# Substitutions in a minibinder against large ribosomal subunit protein uL6

Target, uL6 from Chloroflexus aggregans: MSRIGKRPITVPKGVQVTIGEQNLVTVKGPKGTLTQKLHPDMIIKQEGDVITVQRPSDEKLHRSLHGLTRTLINNMIVGVTQGWQRALEINGVGYRAQLEGKTLVLNLGFSHPVRIEPPPNISYIVGERKSANDPLSLTVVGIDKQQVGEEAARIRSLRPPEPYKGKGIKYLEEKIRRKAGKAGKAK

Starting minibinder: MFWHISIALDEDGDVMSTYYPSDELMEYTEFGYDENGKAYLDAVIDVEDDDELMERLDELEDLFEELIQ

Predicted structure:
């Protein structure tokens, strides 16, 4: 049973939600506008400032889509009001990040710097590094949660964390564990 | 709370796990081999606290080791 899908969504002041044909949903808010085609089997209703998502059956597929659809609508509302962020940490001597205008420029030990032009509705915040041994903060900011996540994942993939010292790019909240002596234990 | 877990072998053959709070709100477990033939296990799990997280991580690492022989 999807507990998430049954929860109603309160539409904040300053946000306009439009539910179009075949569940083409548009959400307008202070930070921008998002449009997404949601699964057409879901029944999306708005009564005043409350949005509910209903499923046409109790089948497993419809139960899964029910929670997903509710989550996607909520993410759009949060995105256009508060925004979404994903924080990264860059570890490694000689690794650098900076902004040239809106372009993110990364020095990650390749023969050339990596230059990333922000897609629409994406921006980057580069933190300060006090010394070459300190971690460098890099935050991806946007209104589309999925896009923010995808951009953060793409940046992390340029130099994923190394097992030994964690050199590379990781999510700020990411934890790394190595299981010492695994070959000698059957647990 | 949902956690994403990714398990693989490092260059020395030790089990390396990374984990972080998941944006995905649907549990799954996937074992496979990447394009280079290296084994991986990816999972999203829903746990109540850190103790349960560590217990489930141990179980997934054990499962991974069993699957790769």
């Amino acid at each position: 049973m999807s507990r998430i899908g049954k929860r109603p969504i309160t539409v904040p002041k300053g946000v306009q939600v439009t539910i179009g044909e075949q569940n083409l949903v548009t959400v307008k808010g202070p930070k921008g506008t998002l449009t997404q085609k949601l699964h057409p089997d879901m029944i999306i209703k708005q009564e005043g400032d409350v949005i509910t998502v209903q499923r046409p059956s109790d089948e497993k597929l419809h139960r899964s889509l029910h929670g997903l659809t509710r989550t996607l609508i909520n993410n759009m509302i949060v995105g256009v009001t508060q925004g979404w962020q994903r924080a990264l940490e860059i570890n490694g001597v000689g690794y650098r990040a900076q902004l040239e205008g809106k372009t993110l420029v990364l020095n990650l030990g390749f023969s050339h710097p990596v230059r990333i032009e922000p897609p629409p509705n994406i921006s980057y915040i580069v933190g300060e590094r006090k010394s070459a041994n300190d971690p460098l903060s890099l935050t991806v900011v946007g209104i589309d949660k999925q896009q923010v996540g995808e951009e953060a994942a793409r940046i992390r993939s340029l130099r994923p964390p190394e097992p030994y010292k964690g050199k590379g790019i990781k999510y700020l909240e990411e934890k790394i564990r190595r299981k010492a002596g695994k070959a000698g234990k059957a647990k | 709370m949902f956690w994403h877990i990714s398990i693989a072998l490092d260059e020395d053959g030790d089990v390396m796990s990374t984990y972080y709070p998941s944006d995905e709100l649907m549990e799954y477990t996937e074992f496979g081999y990447d394009e280079n033939g290296k084994a991986y296990l990816d999972a999203v799990i829903d746990v109540e606290d850190d103790d349960e997280l560590m217990e489930r991580l141990d179980e997934l690492e054990d499962l991974f080791e069993e699957l790769i022989q």

All structures and effects described here were computed, and none was measured.

## Candidate 1: D14M/Y19W

D14M/Y19W came out ahead of the starting design in the prediction and became the incumbent. Both positions lay on the binder's second strand. Asp14 had only grazed the target's Arg178 and Lys179, whereas methionine packed against them and Ala180. Trp19 kept tyrosine's backbone hydrogen bond and packing with target Lys175, and its larger ring also reached Ile176 and Arg177. Either gain in packing could have helped.

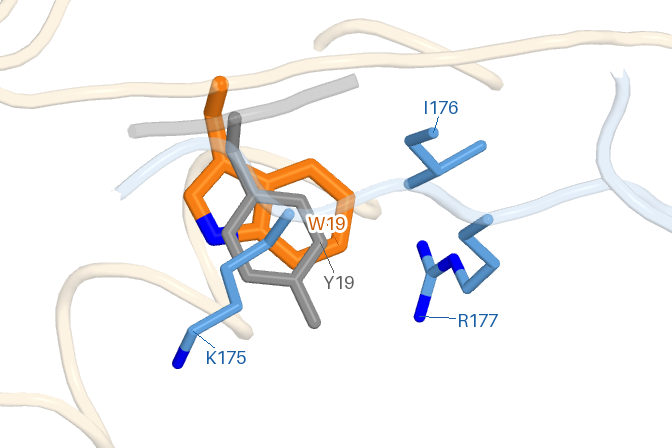
Y19W is shown beside target Lys175, Ile176 and Arg177, with the old side chain in gray, the new one in orange and target residues in blue. These views use one predicted model apiece and draw its polar contacts as dashes; the discussion ignores those that don't recur across predictions.

## Candidate 2: S17D/L57E

The predicted effect of S17D/L57E was strongly negative. In the incumbent, the binder's Ser17 made a backbone hydrogen bond to target Arg177, and Leu57, on its helix, packed against the same arginine. The candidate had no reliable modelled placement. Acids might seem natural partners for arginine, but crowding charges into a packed site may have been costly.

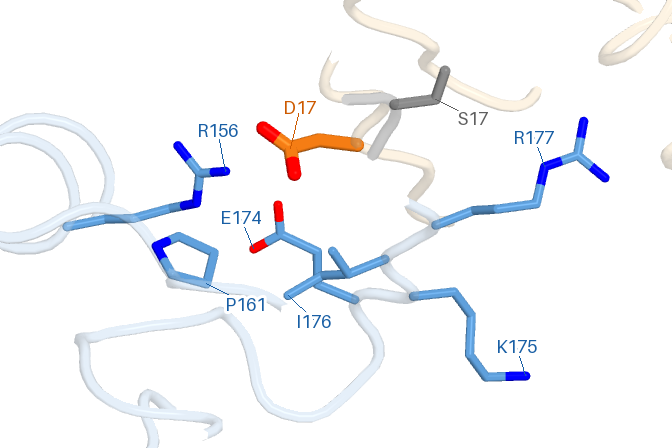
S17D, overlaid on the incumbent's placement, is shown near target Arg156, Pro161 and Glu174 through Arg177.

## Candidate 3: D23W/L25I

D23W/L25I drew level in the prediction and was not kept. In a binder loop, Asp23 gave up a salt bridge to target Lys145, and tryptophan spread across Trp84, Gln85, Arg86, Lys145, Val148 and Gly149. Ile25 packed against target Leu68, Thr71 and Leu72, where leucine had only brushed Thr71. However, the binder shifted, and its Asp12 and Met14 lost their hold on target Arg178, perhaps offsetting these gains.

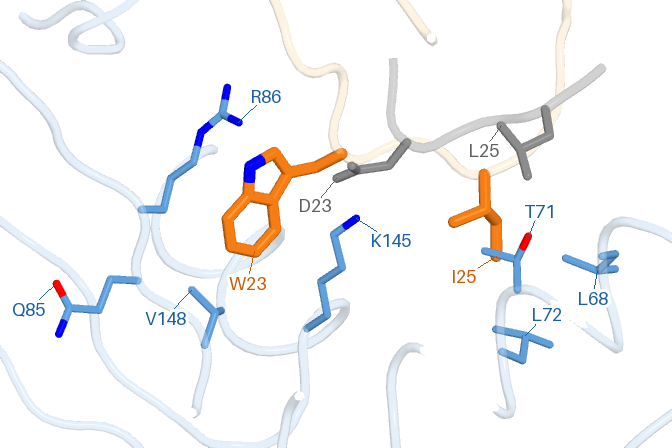
D23W and L25I are shown with target Leu68, Thr71, Leu72, Gln85, Arg86, Lys145 and Val148.

## Candidate 4: S17A/L25I

For S17A/L25I the predicted effect was neutral, and the incumbent stayed. The binder's Ala17 preserved the backbone bond to target Arg177, suggesting that serine's hydroxyl was dispensable. Ile25 now lay against target Gly67 and Leu68, with no evident benefit.

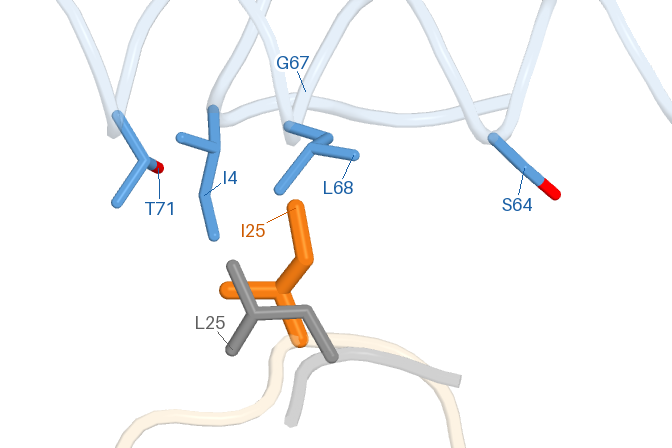
L25I is shown among target Ile4, Ser64, Gly67, Leu68 and Thr71.

## Candidate 5: D12R/Y20F/E65T

D12R/Y20F/E65T came out behind in the prediction. In the incumbent, loop residue Asp12 formed a salt bridge with target Arg178, strand residue Tyr20 packed against target Tyr171 and Glu174, and helix residue Glu65 touched target Gly181 and Lys182. The candidate could not be placed with confidence. Repulsion between the new arginine and Arg178 was plausible, though the other substitutions may have contributed.

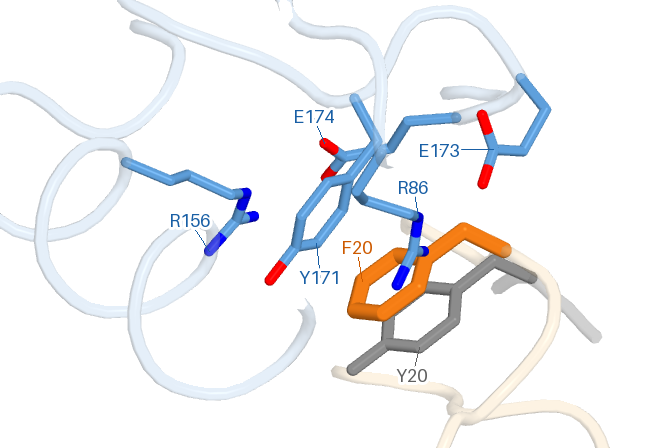
Y20F is shown near target Arg86, Arg156, Tyr171, Glu173 and Glu174.

## Candidate 6: D12W/V15W/M16Y

The predicted effect was negative for D12W/V15W/M16Y, which yielded no dependable complex. It removed the binder acid paired with target Arg178 and enlarged two strand residues: Val15, whose backbone bonded to target Lys179, and Met16, which rested on target Pro163. Lost charge pairing or excess bulk could have been responsible.

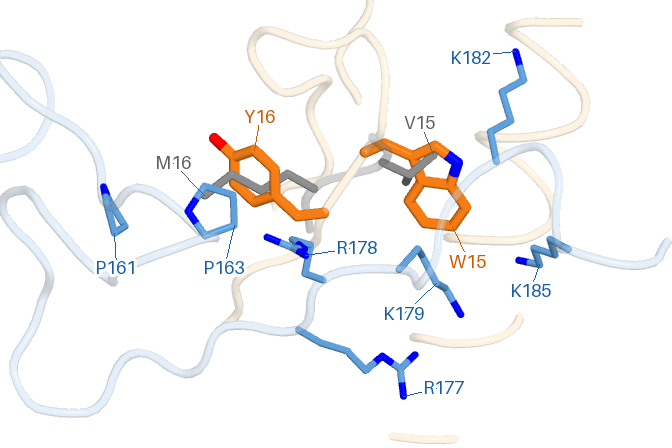
M16Y and V15W are shown near target Pro161, Pro163, Arg177 through Lys179, Lys182 and Lys185.

## Candidate 7: M16W/S17A/D23W

M16W/S17A/D23W came out far ahead in the prediction and became the incumbent. Where the binder's Met16 had touched only target Pro163, tryptophan also packed against Glu162, Ile176 and Arg178. Ala17 kept the backbone bond to target Arg177. Trp23 again traded the Lys145 salt bridge for the target patch spanning Trp84 to Arg86, Lys145, Val148 and Gly149. Elsewhere, binder Asp10 gained a hydrogen bond to target Tyr164.

Broad indole rings can cover both hydrophobic residues and the aliphatic stems of charged ones, which probably suited these sites. Since D23W and S17A had each appeared in neutral candidates, the gain may have required Trp16, the combination, or the absence of L25I.

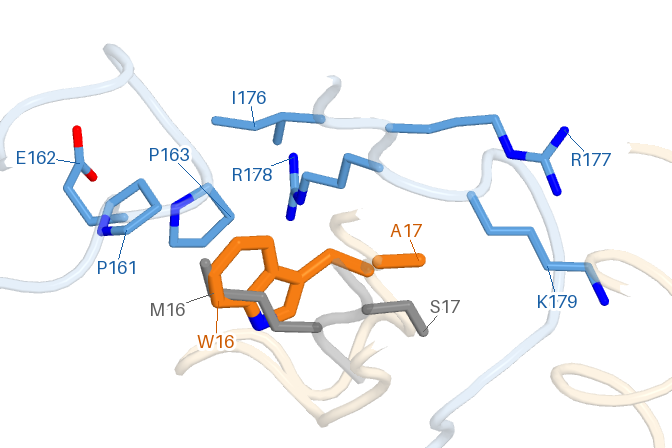
M16W and S17A are shown with target Pro161 through Pro163 and Ile176 through Lys179.

## Candidate 8: D12N/E61R

D12N/E61R fell behind the new incumbent in the prediction. The binder's Asn12 retained a hydrogen bond to target Tyr164 but lost the salt bridge to Arg178, as did nearby Asp10. On the binder's helix, Glu61 had paired with target Arg177, whereas arginine put a positive charge beside Arg177 and Lys179. Both changes probably worsened the match to this basic stretch.

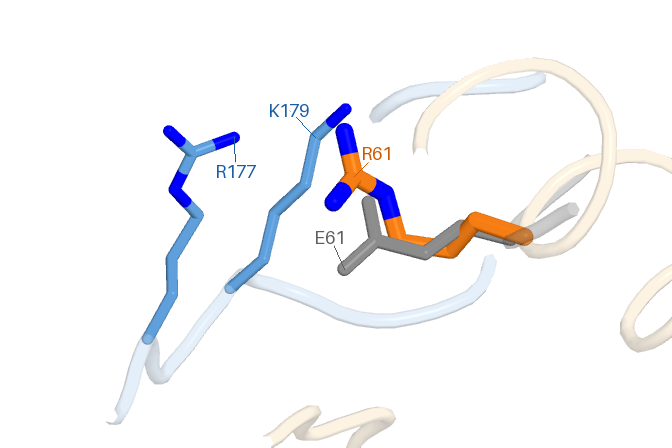
E61R is shown beside target Arg177 and Lys179.

## Candidate 9: D10T/L57F

With D10T/L57F, the predicted effect was negative. Asp10, on the binder's first strand, had packed against target Pro163, hydrogen bonded to Tyr164 and formed a salt bridge with Arg178. Threonine kept only the Pro163 contact. Binder Phe57 packed against target Arg177 as leucine had, making the missing carboxylate the likelier, though unproven, cause.

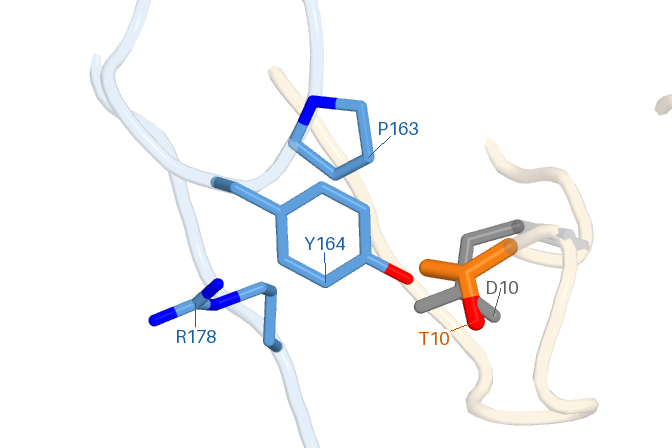
D10T is shown with target Pro163, Tyr164 and Arg178.

## Candidate 10: D10A/Y20E

D10A/Y20E came out far behind in the prediction. The binder's Ala10 made no lasting contact with the target. Glu20 still touched target Tyr171 and gained a salt bridge to Arg86, but lost tyrosine's packing against Glu174. The new ion pair apparently could not make up for the loss of Asp10, the aromatic ring, or both.

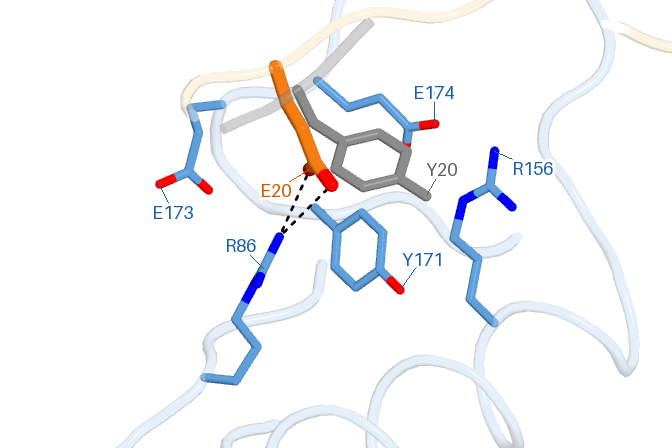
Y20E is shown near target Arg86, Arg156, Tyr171, Glu173 and Glu174.

## Candidate 11: W16M/W19Y/W23D

Restoring three starting residues through W16M/W19Y/W23D had a strongly negative predicted effect. On the binder, Met16 lost contact with target Glu162, Tyr19 no longer reached target Ile176 or Arg177, and Asp23 engaged only target Lys145. The result supported the tryptophans as a group without showing which mattered most.

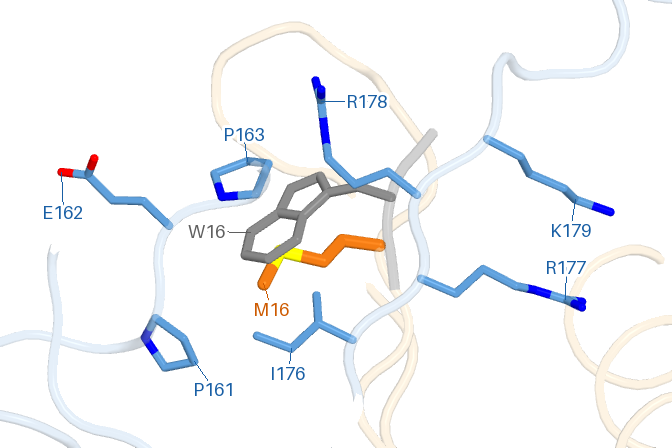
W16M is shown with target Pro161 through Pro163 and Ile176 through Lys179.

## Candidate 12: F2S/E61D

F2S/E61D left the prediction essentially unchanged and was not adopted. Position 2, on the binder's first strand, had no persistent target contact with either residue. Binder Asp61 preserved the salt bridge to target Arg177, suggesting that charge mattered more here than length.

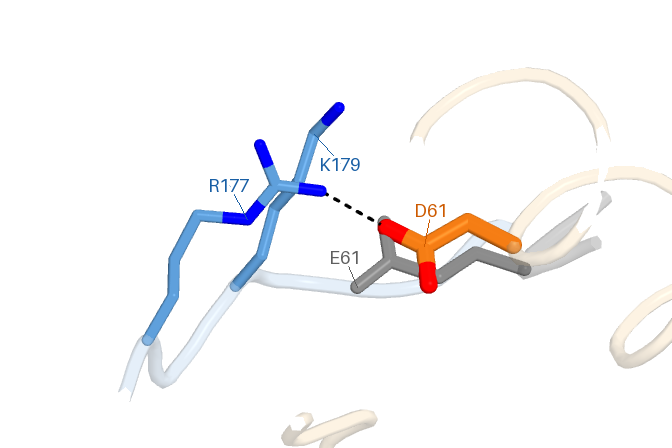
E61D is shown beside target Arg177 and Lys179.

## Candidate 13: L9K/T18E/W23K

In the prediction, L9K/T18E/W23K finished far behind, and no credible placement emerged. The binder's Leu9 had made no regular target contact, but Thr18 had hydrogen bonded to target Glu174 and packed against Ile176. Glutamate there risked repelling Glu174, while Lys23 would have replaced a broad ring with a positive charge near target Arg86 and Lys145. An effect of Lys9 on the binder's fold was also possible.

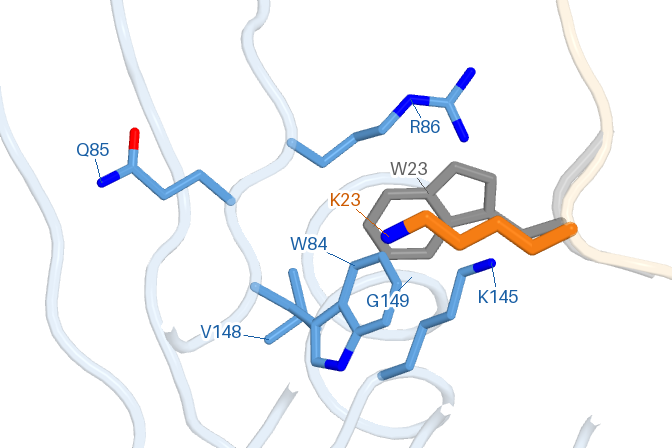
W23K, overlaid on the incumbent's placement, is shown with target Trp84 through Arg86, Lys145, Val148 and Gly149.

## Candidate 14: G13L/M14Q

The predicted effect of G13L/M14Q was negligible, so the incumbent remained. On the binder's second strand, Leu13 made a backbone hydrogen bond to target Gly184, where glycine had made no stable contact. Gln14 exchanged methionine's packing on target Ala180 and Gly181 for a hydrogen bond to Arg178. This end of the strand seemed to tolerate different chemistries.

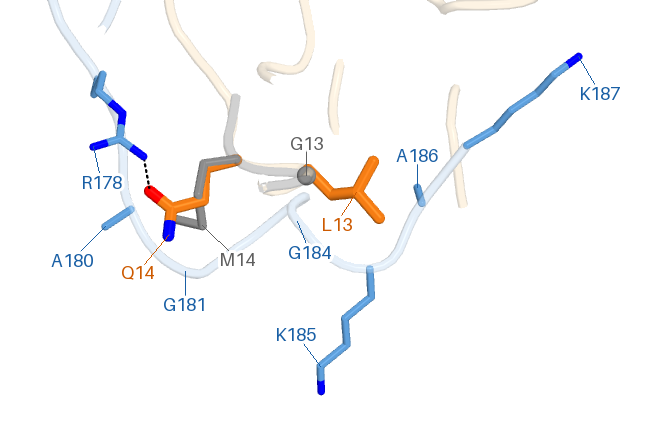
M14Q and G13L are shown near target Arg178, Ala180, Gly181 and Gly184 through Lys187.

## Candidate 15: A17V/W23D

A17V/W23D came out far behind in the prediction. The binder's Val17 kept the backbone bond to target Arg177, but Asp23 replaced the whole tryptophan patch with a salt bridge to target Arg86. Binder Asp10 and Thr18 also lost their hydrogen bonds to target Tyr164 and Glu174, respectively. Losing Trp23 was a likely cause in this background, although valine's extra bulk could have contributed.

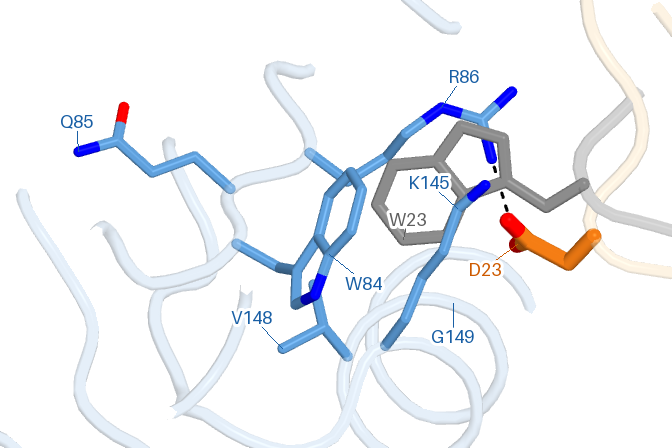
W23D is shown with target Trp84 through Arg86, Lys145, Val148 and Gly149.

## The final design

Candidate 7 was the best overall, carrying D14M/M16W/S17A/Y19W/D23W. It came out far ahead of the starting design in the prediction, with a confidently modelled interface.

Final sequence: MFWHISIALDEDGMVWATWYPSWELMEYTEFGYDENGKAYLDAVIDVEDDDELMERLDELEDLFEELIQ

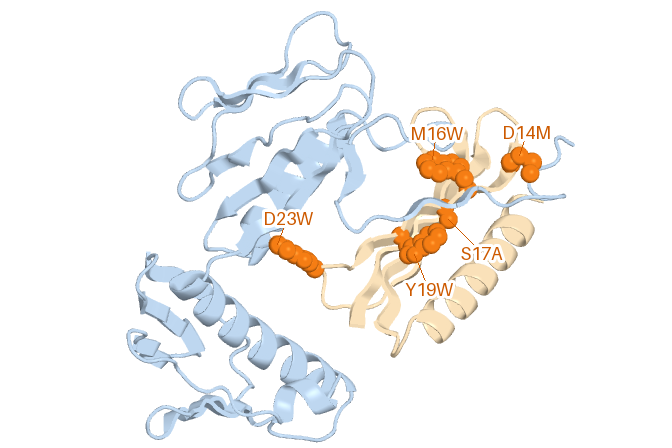
The final complex is shown with the target in pale blue, the binder in pale orange and side chains that differ from the start as orange spheres.

## What the predictions favored

The predictions favored a binder strand pairing through its backbone at positions 15, 17 and 19 with target Lys179, Arg177 and Lys175. Small alanine or serine suited position 17, with Thr18 facing target Glu174 and Tyr20 against target Tyr171. Tryptophans were favored together: Trp16 by target Pro163 and Ile176, Trp19 along target Lys175 to Arg177, and Trp23 over the patch around target Arg86 and Val148.

Binder acids complemented this packing: Asp10 and Asp12 at target Tyr164 and Arg178, and Asp58, Glu61, Asp62 and Glu65 at target Arg177 and Lys179. Binder positions 2, 13, 14 and 25 appeared more permissive.

Although every candidate combined substitutions, the predictions argued against removing the acids at binder positions 10 and 12, making 61 positive, replacing Tyr20 or Leu57, putting acids at 17 or 18, or exchanging Trp23 for a charged residue.